A helical surface that mixes acids, bases and amides with small hydrophobic patches poses a chemical problem: a binder must replace the water around the polar groups while fitting the contours between them. Here that surface belonged to a WXG100 family type VII secretion target from Pseudoclavibacter, and the binder was an antibody Fv.

Target sequence: MMQGGNPEDMERVKTVIETERGEVEQAMRALQAQVDSLIPDIWNGPDADAFVAEFNGDVVSRFEAVLQDMETAANELGRNAEEQRMTSAS

Starting Fv: VH: QVQLQESGPGLVKPSQTLSLTCTVSAYSITSKYSWNWIRQHPGKGLEWIGYIDGEGLILYNPSLKSRVTISRDTSKNQFSLKLSSVTAADTAVYYCARRDKTRGVDSWGQGTTLTVSS VL: DIQMTQSPSSLSASVGDRVTITCRASQNISRLVAWYQQKPGKVPKPLIYSASRLQSGVPSRFSGSGSGTDFTLTISSLQPEDVATYFCHQYYRSPFTFGAGTKLELK

This is the structural model for those sequences.
Amino acid sequence: MMQGGNPEDMERVKTVIETERGEVEQAMRALQAQVDSLIPDIWNGPDADAFVAEFNGDVVSRFEAVLQDMETAANELGRNAEEQRMTSAS
Amino acid sequence: QVQLQESGPGLVKPSQTLSLTCTVSAYSITSKYSWNWIRQHPGKGLEWIGYIDGEGLILYNPSLKSRVTISRDTSKNQFSLKLSSVTAADTAVYYCARRDKTRGVDSWGQGTTLTVSS
Amino acid sequence: DIQMTQSPSSLSASVGDRVTITCRASQNISRLVAWYQQKPGKVPKPLIYSASRLQSGVPSRFSGSGSGTDFTLTISSLQPEDVATYFCHQYYRSPFTFGAGTKLELK
Repeated sequence: MMQGGNPEDMERVKTVIETERGEVEQAMRALQAQVDSLIPDIWNGPDADAFVAEFNGDVVSRFEAVLQDMETAANELGRNAEEQRMTSAS
Repeated sequence: QVQLQESGPGLVKPSQTLSLTCTVSAYSITSKYSWNWIRQHPGKGLEWIGYIDGEGLILYNPSLKSRVTISRDTSKNQFSLKLSSVTAADTAVYYCARRDKTRGVDSWGQGTTLTVSS
Repeated sequence: DIQMTQSPSSLSASVGDRVTITCRASQNISRLVAWYQQKPGKVPKPLIYSASRLQSGVPSRFSGSGSGTDFTLTISSLQPEDVATYFCHQYYRSPFTFGAGTKLELK
């Protein structure tokens, strides 16, 4: 079992998290735009308005919270990788 | 009908950590709402700080994220705000608020004034 | 971040006047706009949600409209008890933001 970590591998994982976060956000925003386009031309009425509001007010907000957690995790990995480099250089 | 009540100190010194608690009545904080902190600066508008939802998922305003922690205690039906390293700029009325997924913020606490002063 | 630009910043009107307050979002926010009324010394009160839906117990003289970026709050016939500051609020994309407010006074 490795003690500490490999800073190159940690930086690689950080970069993967950042890339995947960007892709998830892009996909979520594209879906959001599709849902928004339902009203009023494709689906009209109180049920349609409620669905669009629930999607934007609930589903999108939950994605935003997950995206924020991914950003935090990537930043923590970056800091830990730098600490490992400083430890290894000594 | 839901009731929200803030509690905490009225005065905090610079560099200290502000700690506020919101006690919620009539609804469980695990229900399908988000439980928000919002502040209002003297002579300024309203600023959303962040929320914790019924599943425990947390979202912060990025401008405050480095200094803010939101948590909950489901056994007491309470959620809390900690804001570290306060300055005079953090002087405001702090509200807890319930946000509905379609209606936005539909219930506000009565607010508690925080003053940051030497 | 989505900016909510509210105008006018202040407004004087007479009892019975039709009052219009506007809010412009810096990007498309669908219909996810709420309006709040804050009377002096009081907490904000919900008025409108989803751009045009009236909250329970709010007088019918209040109405809202708009979609996308441009939104309005209208009071069809101003009453003395409508003296307040009015805020728009978007809950489409975090950070959820408020307009700077419109202070409404009686002439």

The structures were modeled, so every effect on binding is a prediction. Numbering runs sequentially along each chain; H: and L: mark the heavy and light chains, and unprefixed residues are the target's. Each mutant was compared with the parent sequence, the best design up to that point.

The first mutant swapped L to W at position H:57 and R to Q at position L:93. The CDR-H2 leucine had rested on R62 and A65; the CDR-L3 arginine had paired with E25 but lay against the like-charged R29. Put simply, the swaps were predicted to tighten binding, and both were carried forward. The tryptophan reached V66, and the glutamine stayed against R29. Added hydrophobic contact or relief of repulsion could each explain the gain.

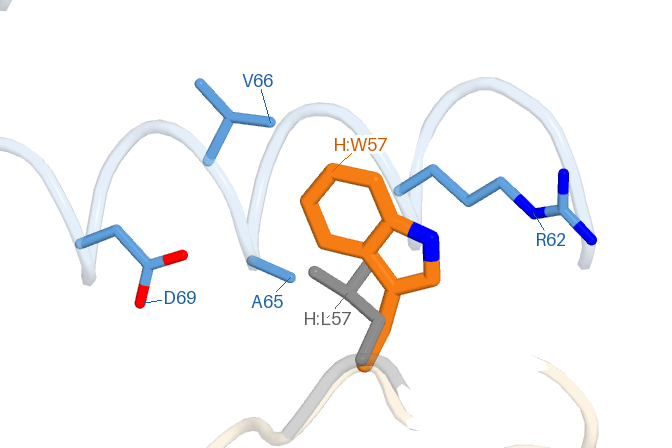
L to W at position H:57 near R62, A65, V66 and D69, with the old side chain gray, the new one orange and target residues blue. In every panel, a dashed line is a polar contact in that particular model; some don't hold up in repeat predictions, and the text doesn't count them.

Next came I to F at position H:58, which had grazed A65 and Q68, and L to V at position L:32, which had covered A53 and N56 from CDR-L1. Versus the parent sequence, predicted binding was far worse. The phenylalanine only skimmed A65, and the valine lost A53. Valine may have been too short, though either swap could have been responsible.

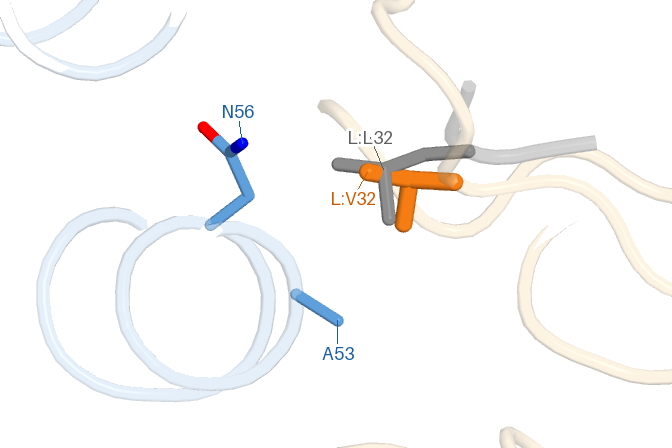
L to V at position L:32, with A53 and N56.

Another mutant combined K to L at position H:101 with R to K at position L:53. The CDR-H3 lysine had lain along E54, G57 and D58, forming a salt bridge with D58; the CDR-L2 arginine had touched P46 and paired with D49. Evaluated together, the swaps left predicted affinity about level and were not kept. The leucine retained contact with G57 and D58, and the new lysine still paired with D49. The D58 salt bridge therefore seemed dispensable, unless other changes compensated.

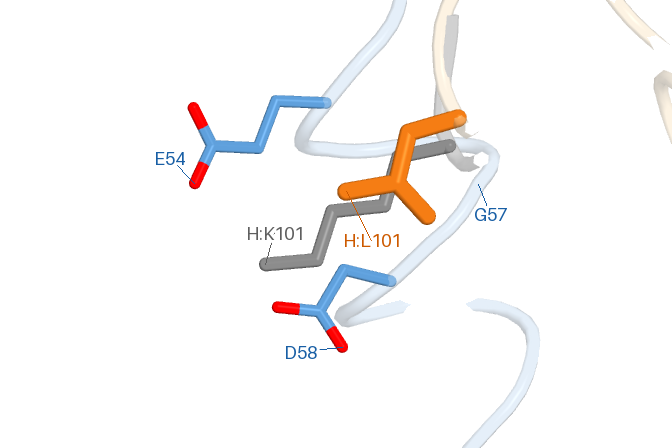
K to L at position H:101, with E54, G57 and D58.

S to G at position L:94 altered a serine that had hydrogen-bonded to E64 through both backbone and side chain. The swap made the modeled binder hold on much less tightly. The glycine backbone bonded to S61 instead, and contacts with A65, E54 and P46 loosened elsewhere. Losing the hydroxyl apparently let the pose shift in this background.

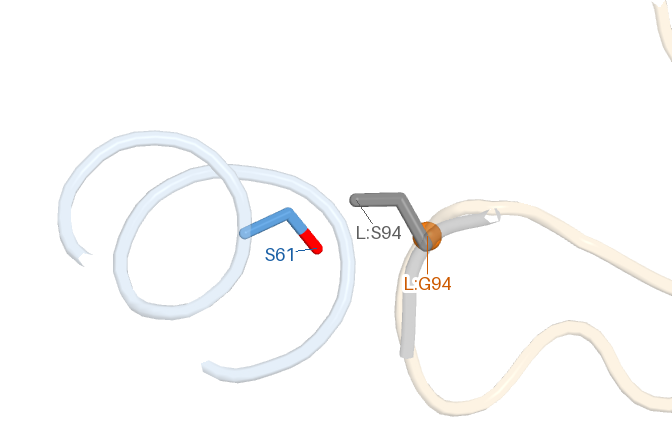
S to G at position L:94 near S61, with the old binder laid onto the new pose.

D to E at position H:53 lengthened a CDR-H2 acid that by then only brushed R62. Against the parent sequence, this mutant was expected to bind far worse. The glutamate got no better hold on R62, and L:R53 slipped off P46. The contacts did not explain so large a loss.

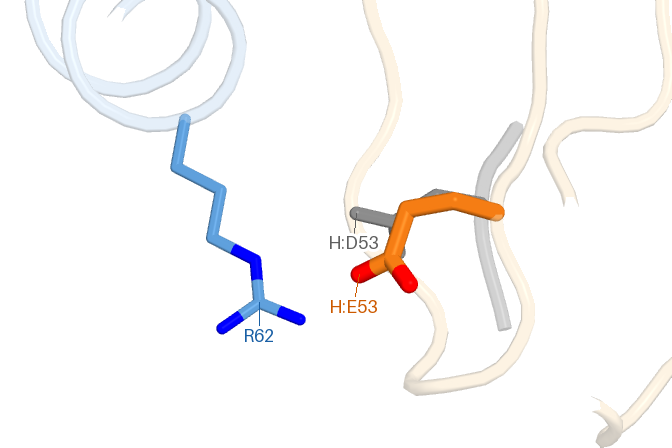
D to E at position H:53, with R62.

L to F at position H:59 was paired with Y to F at position H:60. The leucine had nestled among E64, A65 and Q68, and the tyrosine's backbone had bonded to Q68. This binder was predicted to bind far more weakly. No reliable arrangement of the complex emerged, so new contacts could not be read. A ring at H:59 may have fitted poorly, but that remained a guess.

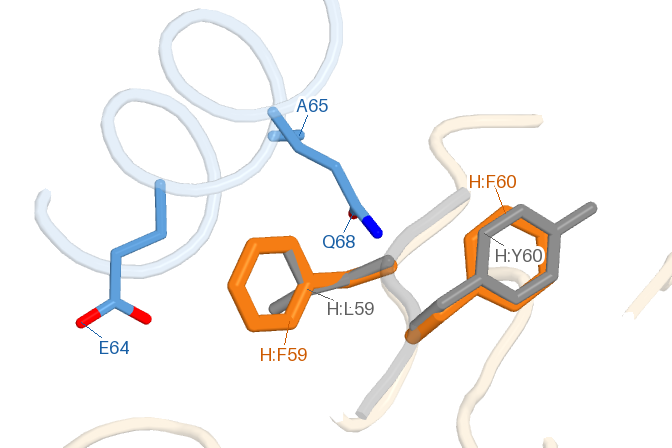
L to F at position H:59 and Y to F at position H:60, with E64, A65 and Q68.

Y to N at position L:92 replaced a ring that had lain against Q32, D36 and N56, with hydrogen bonds to D36 and, through its backbone, Q32. In short, the swap strengthened predicted binding, and the mutant became the parent sequence. Asparagine kept the backbone bond and bonded to both Q32 and D36 with its side chain, while L:R31 gained a bond to N44. A compact amide probably suited these polar neighbors better than a bulky ring.

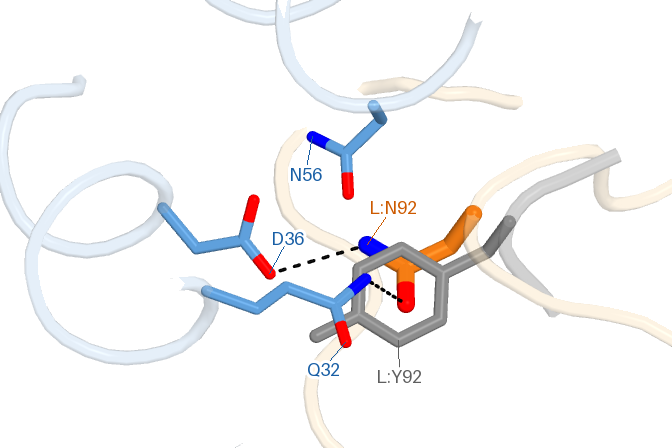
Y to N at position L:92, with Q32, D36 and N56.

The following mutant carried R to K at position L:31 and N to G at position L:92. The arginine had touched I39, bonded to N44 and paired with D49; the asparagine had held Q32 and D36. Relative to the parent sequence, modeled binding was far worse. Lysine kept I39 and D49 but lost N44, and glycine retained only the backbone bond to Q32. Both swaps removed hydrogen bonds, so both may have contributed.

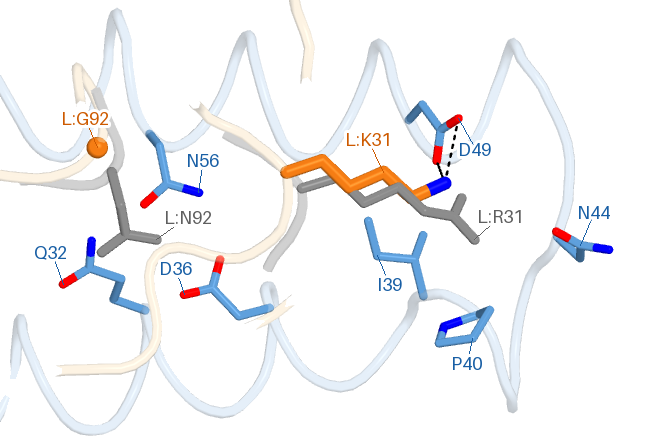
R to K at position L:31 and N to G at position L:92, with Q32, D36, I39, P40, N44, D49 and N56.

S to A at position L:30, where the CDR-L1 serine had touched D36, came with S to G at position L:94, again removing the hydroxyl bonded to E64. On evaluation, predicted binding was stronger, and both swaps joined the parent sequence. Alanine contacted I39 as well as D36, L:Q93 gained a bond to Q32, and this time the glycine backbone stayed bonded to E64. The glycine's effect thus seemed to depend on its surroundings, which now included L:N92 and L:A30. Neither swap could be credited alone.

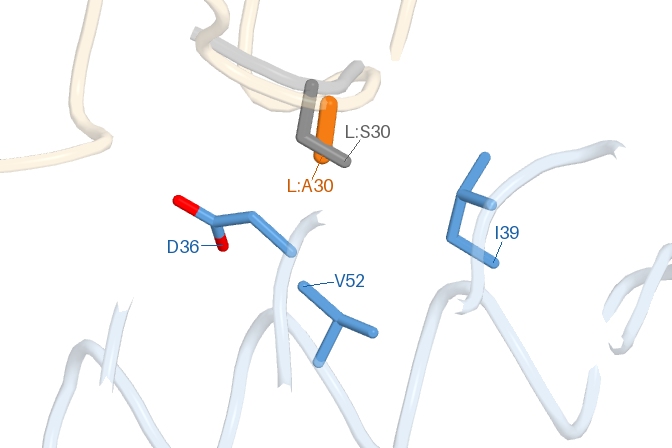
S to A at position L:30, with D36, I39 and V52.

A to I at position L:30 enlarged that side chain beside D36 and I39. Put simply, it was predicted to loosen binding greatly. Isoleucine reached V52, but L:N92 traded its side-chain bond to Q32 for one to N56, L:L32 left N56, and L:Q93 left R29. The branched group probably displaced its neighbors, costing more than it added.

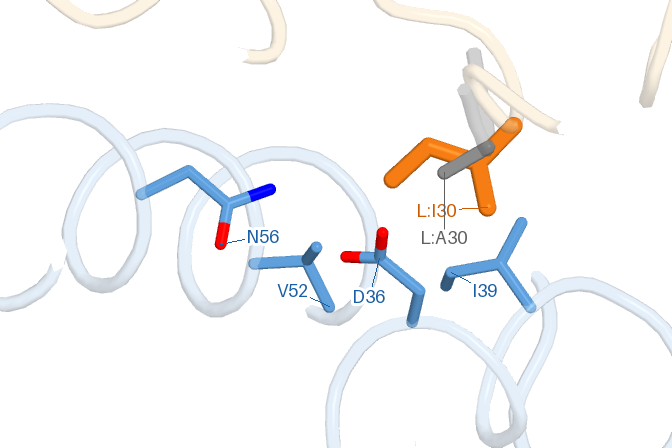
A to I at position L:30, with D36, I39, V52 and N56.

Q to Y at position L:93 replaced an amide that had leaned on R29 and bonded to Q32. Versus the parent sequence, computed binding was worse. The ring touched both residues but lost the hydrogen bond, suggesting that bulk was a poor substitute for polar pairing here.

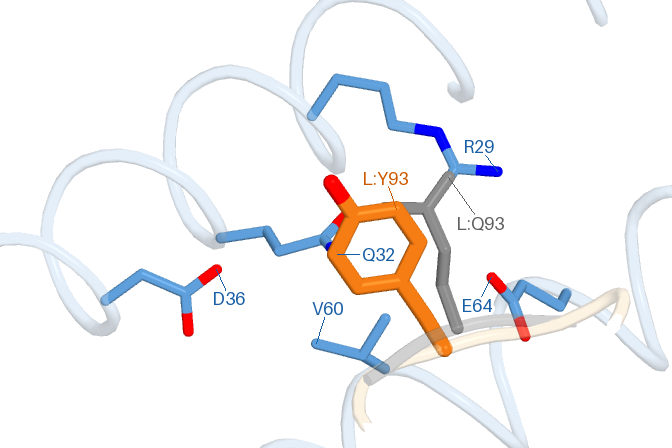
Q to Y at position L:93, with R29, Q32, D36, V60 and E64.

Y to F at position H:60, whose backbone had held Q68, was then combined with N to K at position L:92, the partner of Q32 and D36. This binder was modeled as binding more weakly. The lysine formed a salt bridge with D36 but abandoned Q32. The phenylalanine kept the backbone bond, although framework residue H:K65 lost Q68 and T72. The new salt bridge apparently could not offset these losses.

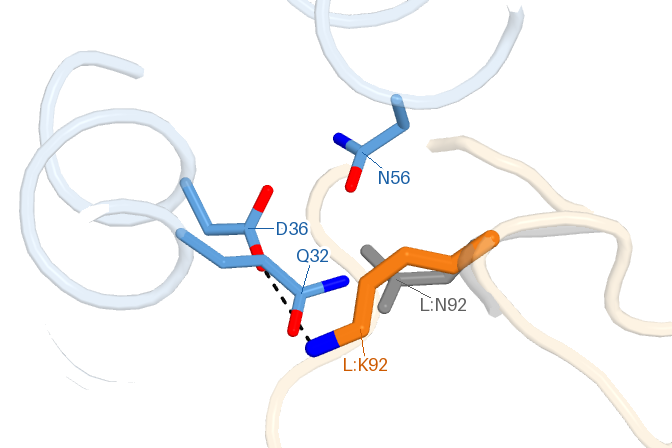
N to K at position L:92, with Q32, D36 and N56.

Y to L at position H:51 accompanied L to K at position H:59. The tyrosine had only grazed S61, whereas the leucine had sat among E64, A65 and Q68. Together they were predicted to weaken the binder's grip. H:L51 made no lasting contact, and H:K59 bonded to S61 and paired with E64 but left Q68. Leucine's fit may have mattered more than charge pairing, or the tyrosine may have supported the loop.

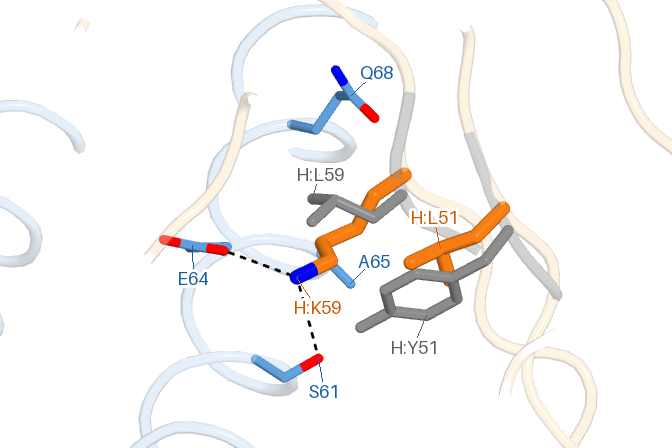
L to K at position H:59 and Y to L at position H:51, with S61, E64, A65 and Q68.

Y to F at position H:60, the backbone partner of Q68, was also tried with K to R at position H:101, which had touched E54 and paired with D58. Compared with the parent sequence, expected binding was worse. Arginine paired with both acids but approached the positive R62, and H:K65 again lost T72 while the backbone bond to Q68 held. Repulsion or the missing tyrosine hydroxyl might have been responsible.

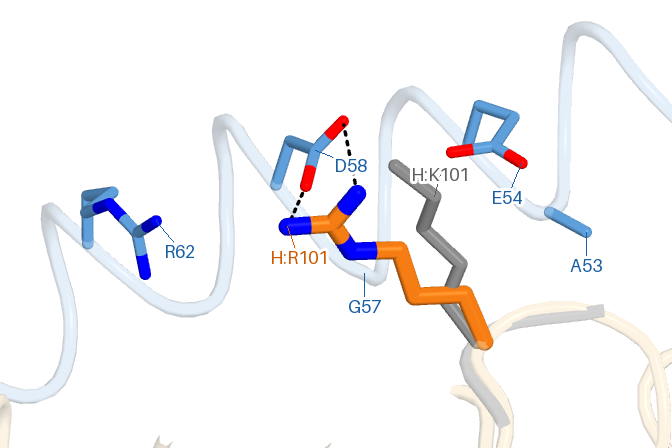
K to R at position H:101, with A53, E54, G57, D58 and R62.

L to T at position H:59 shortened the side chain among E64, A65 and Q68, and Q to D at position L:93 replaced the amide beside R29 and Q32. Evaluated as a pair, they gave far weaker predicted binding. Threonine merely skimmed the helix. Aspartate paired with R29 but sat near the like-charged E64, and L:N92 lost its side-chain bond to Q32. Poorer packing and repulsion were both plausible causes.

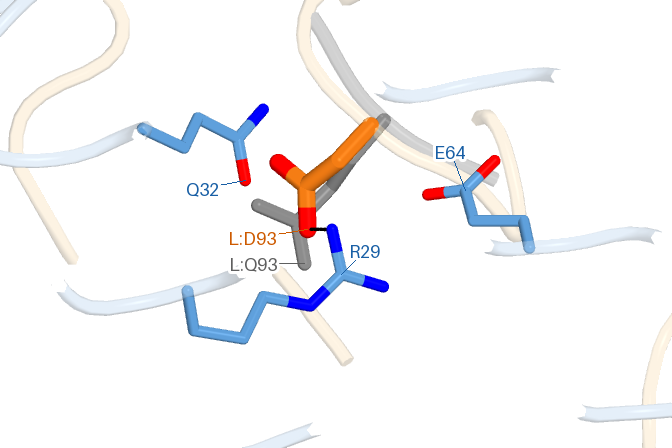
Q to D at position L:93, with R29, Q32 and E64.

The best design overall carried H:W57, L:A30, L:N92, L:Q93 and L:G94. Its interface was modeled with confidence, and it was predicted to bind far better than the starting Fv.

Final Fv: VH: QVQLQESGPGLVKPSQTLSLTCTVSAYSITSKYSWNWIRQHPGKGLEWIGYIDGEGWILYNPSLKSRVTISRDTSKNQFSLKLSSVTAADTAVYYCARRDKTRGVDSWGQGTTLTVSS VL: DIQMTQSPSSLSASVGDRVTITCRASQNIARLVAWYQQKPGKVPKPLIYSASRLQSGVPSRFSGSGSGTDFTLTISSLQPEDVATYFCHQYNQGPFTFGAGTKLELK

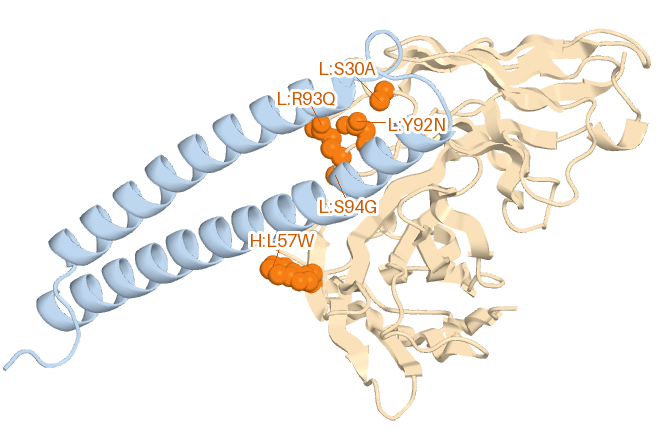
The whole final complex, with the target pale blue, the binder pale orange and side chains that differ from the start as orange spheres.

For this target, the predictions favored hydrophobic cover around A65, with tryptophan at H:57 and leucine at H:59, flanked by H:E55 pairing with R62 and by H:Y60 and H:K65 holding Q68 and T72. On the light chain they favored a compact amide at L:92 for Q32 and D36, a neutral amide at L:93 beside R29, and a small side chain at L:30 against I39. The best design also kept L:R31 for N44 and D49, L:L32 over A53 and N56, and H:K101 along E54 and D58, although leucine appeared tolerable at H:101. Glycine at L:94 was favored only alongside L:A30 and L:N92, with its backbone still bonded to E64.

The predictions argued against bulk at L:30 or L:93 and a longer acid at H:53. Less certainly, because those swaps came in pairs, they discouraged replacing H:L59 or H:Y60, and adding salt bridges that sacrificed existing contacts or brought like charges together.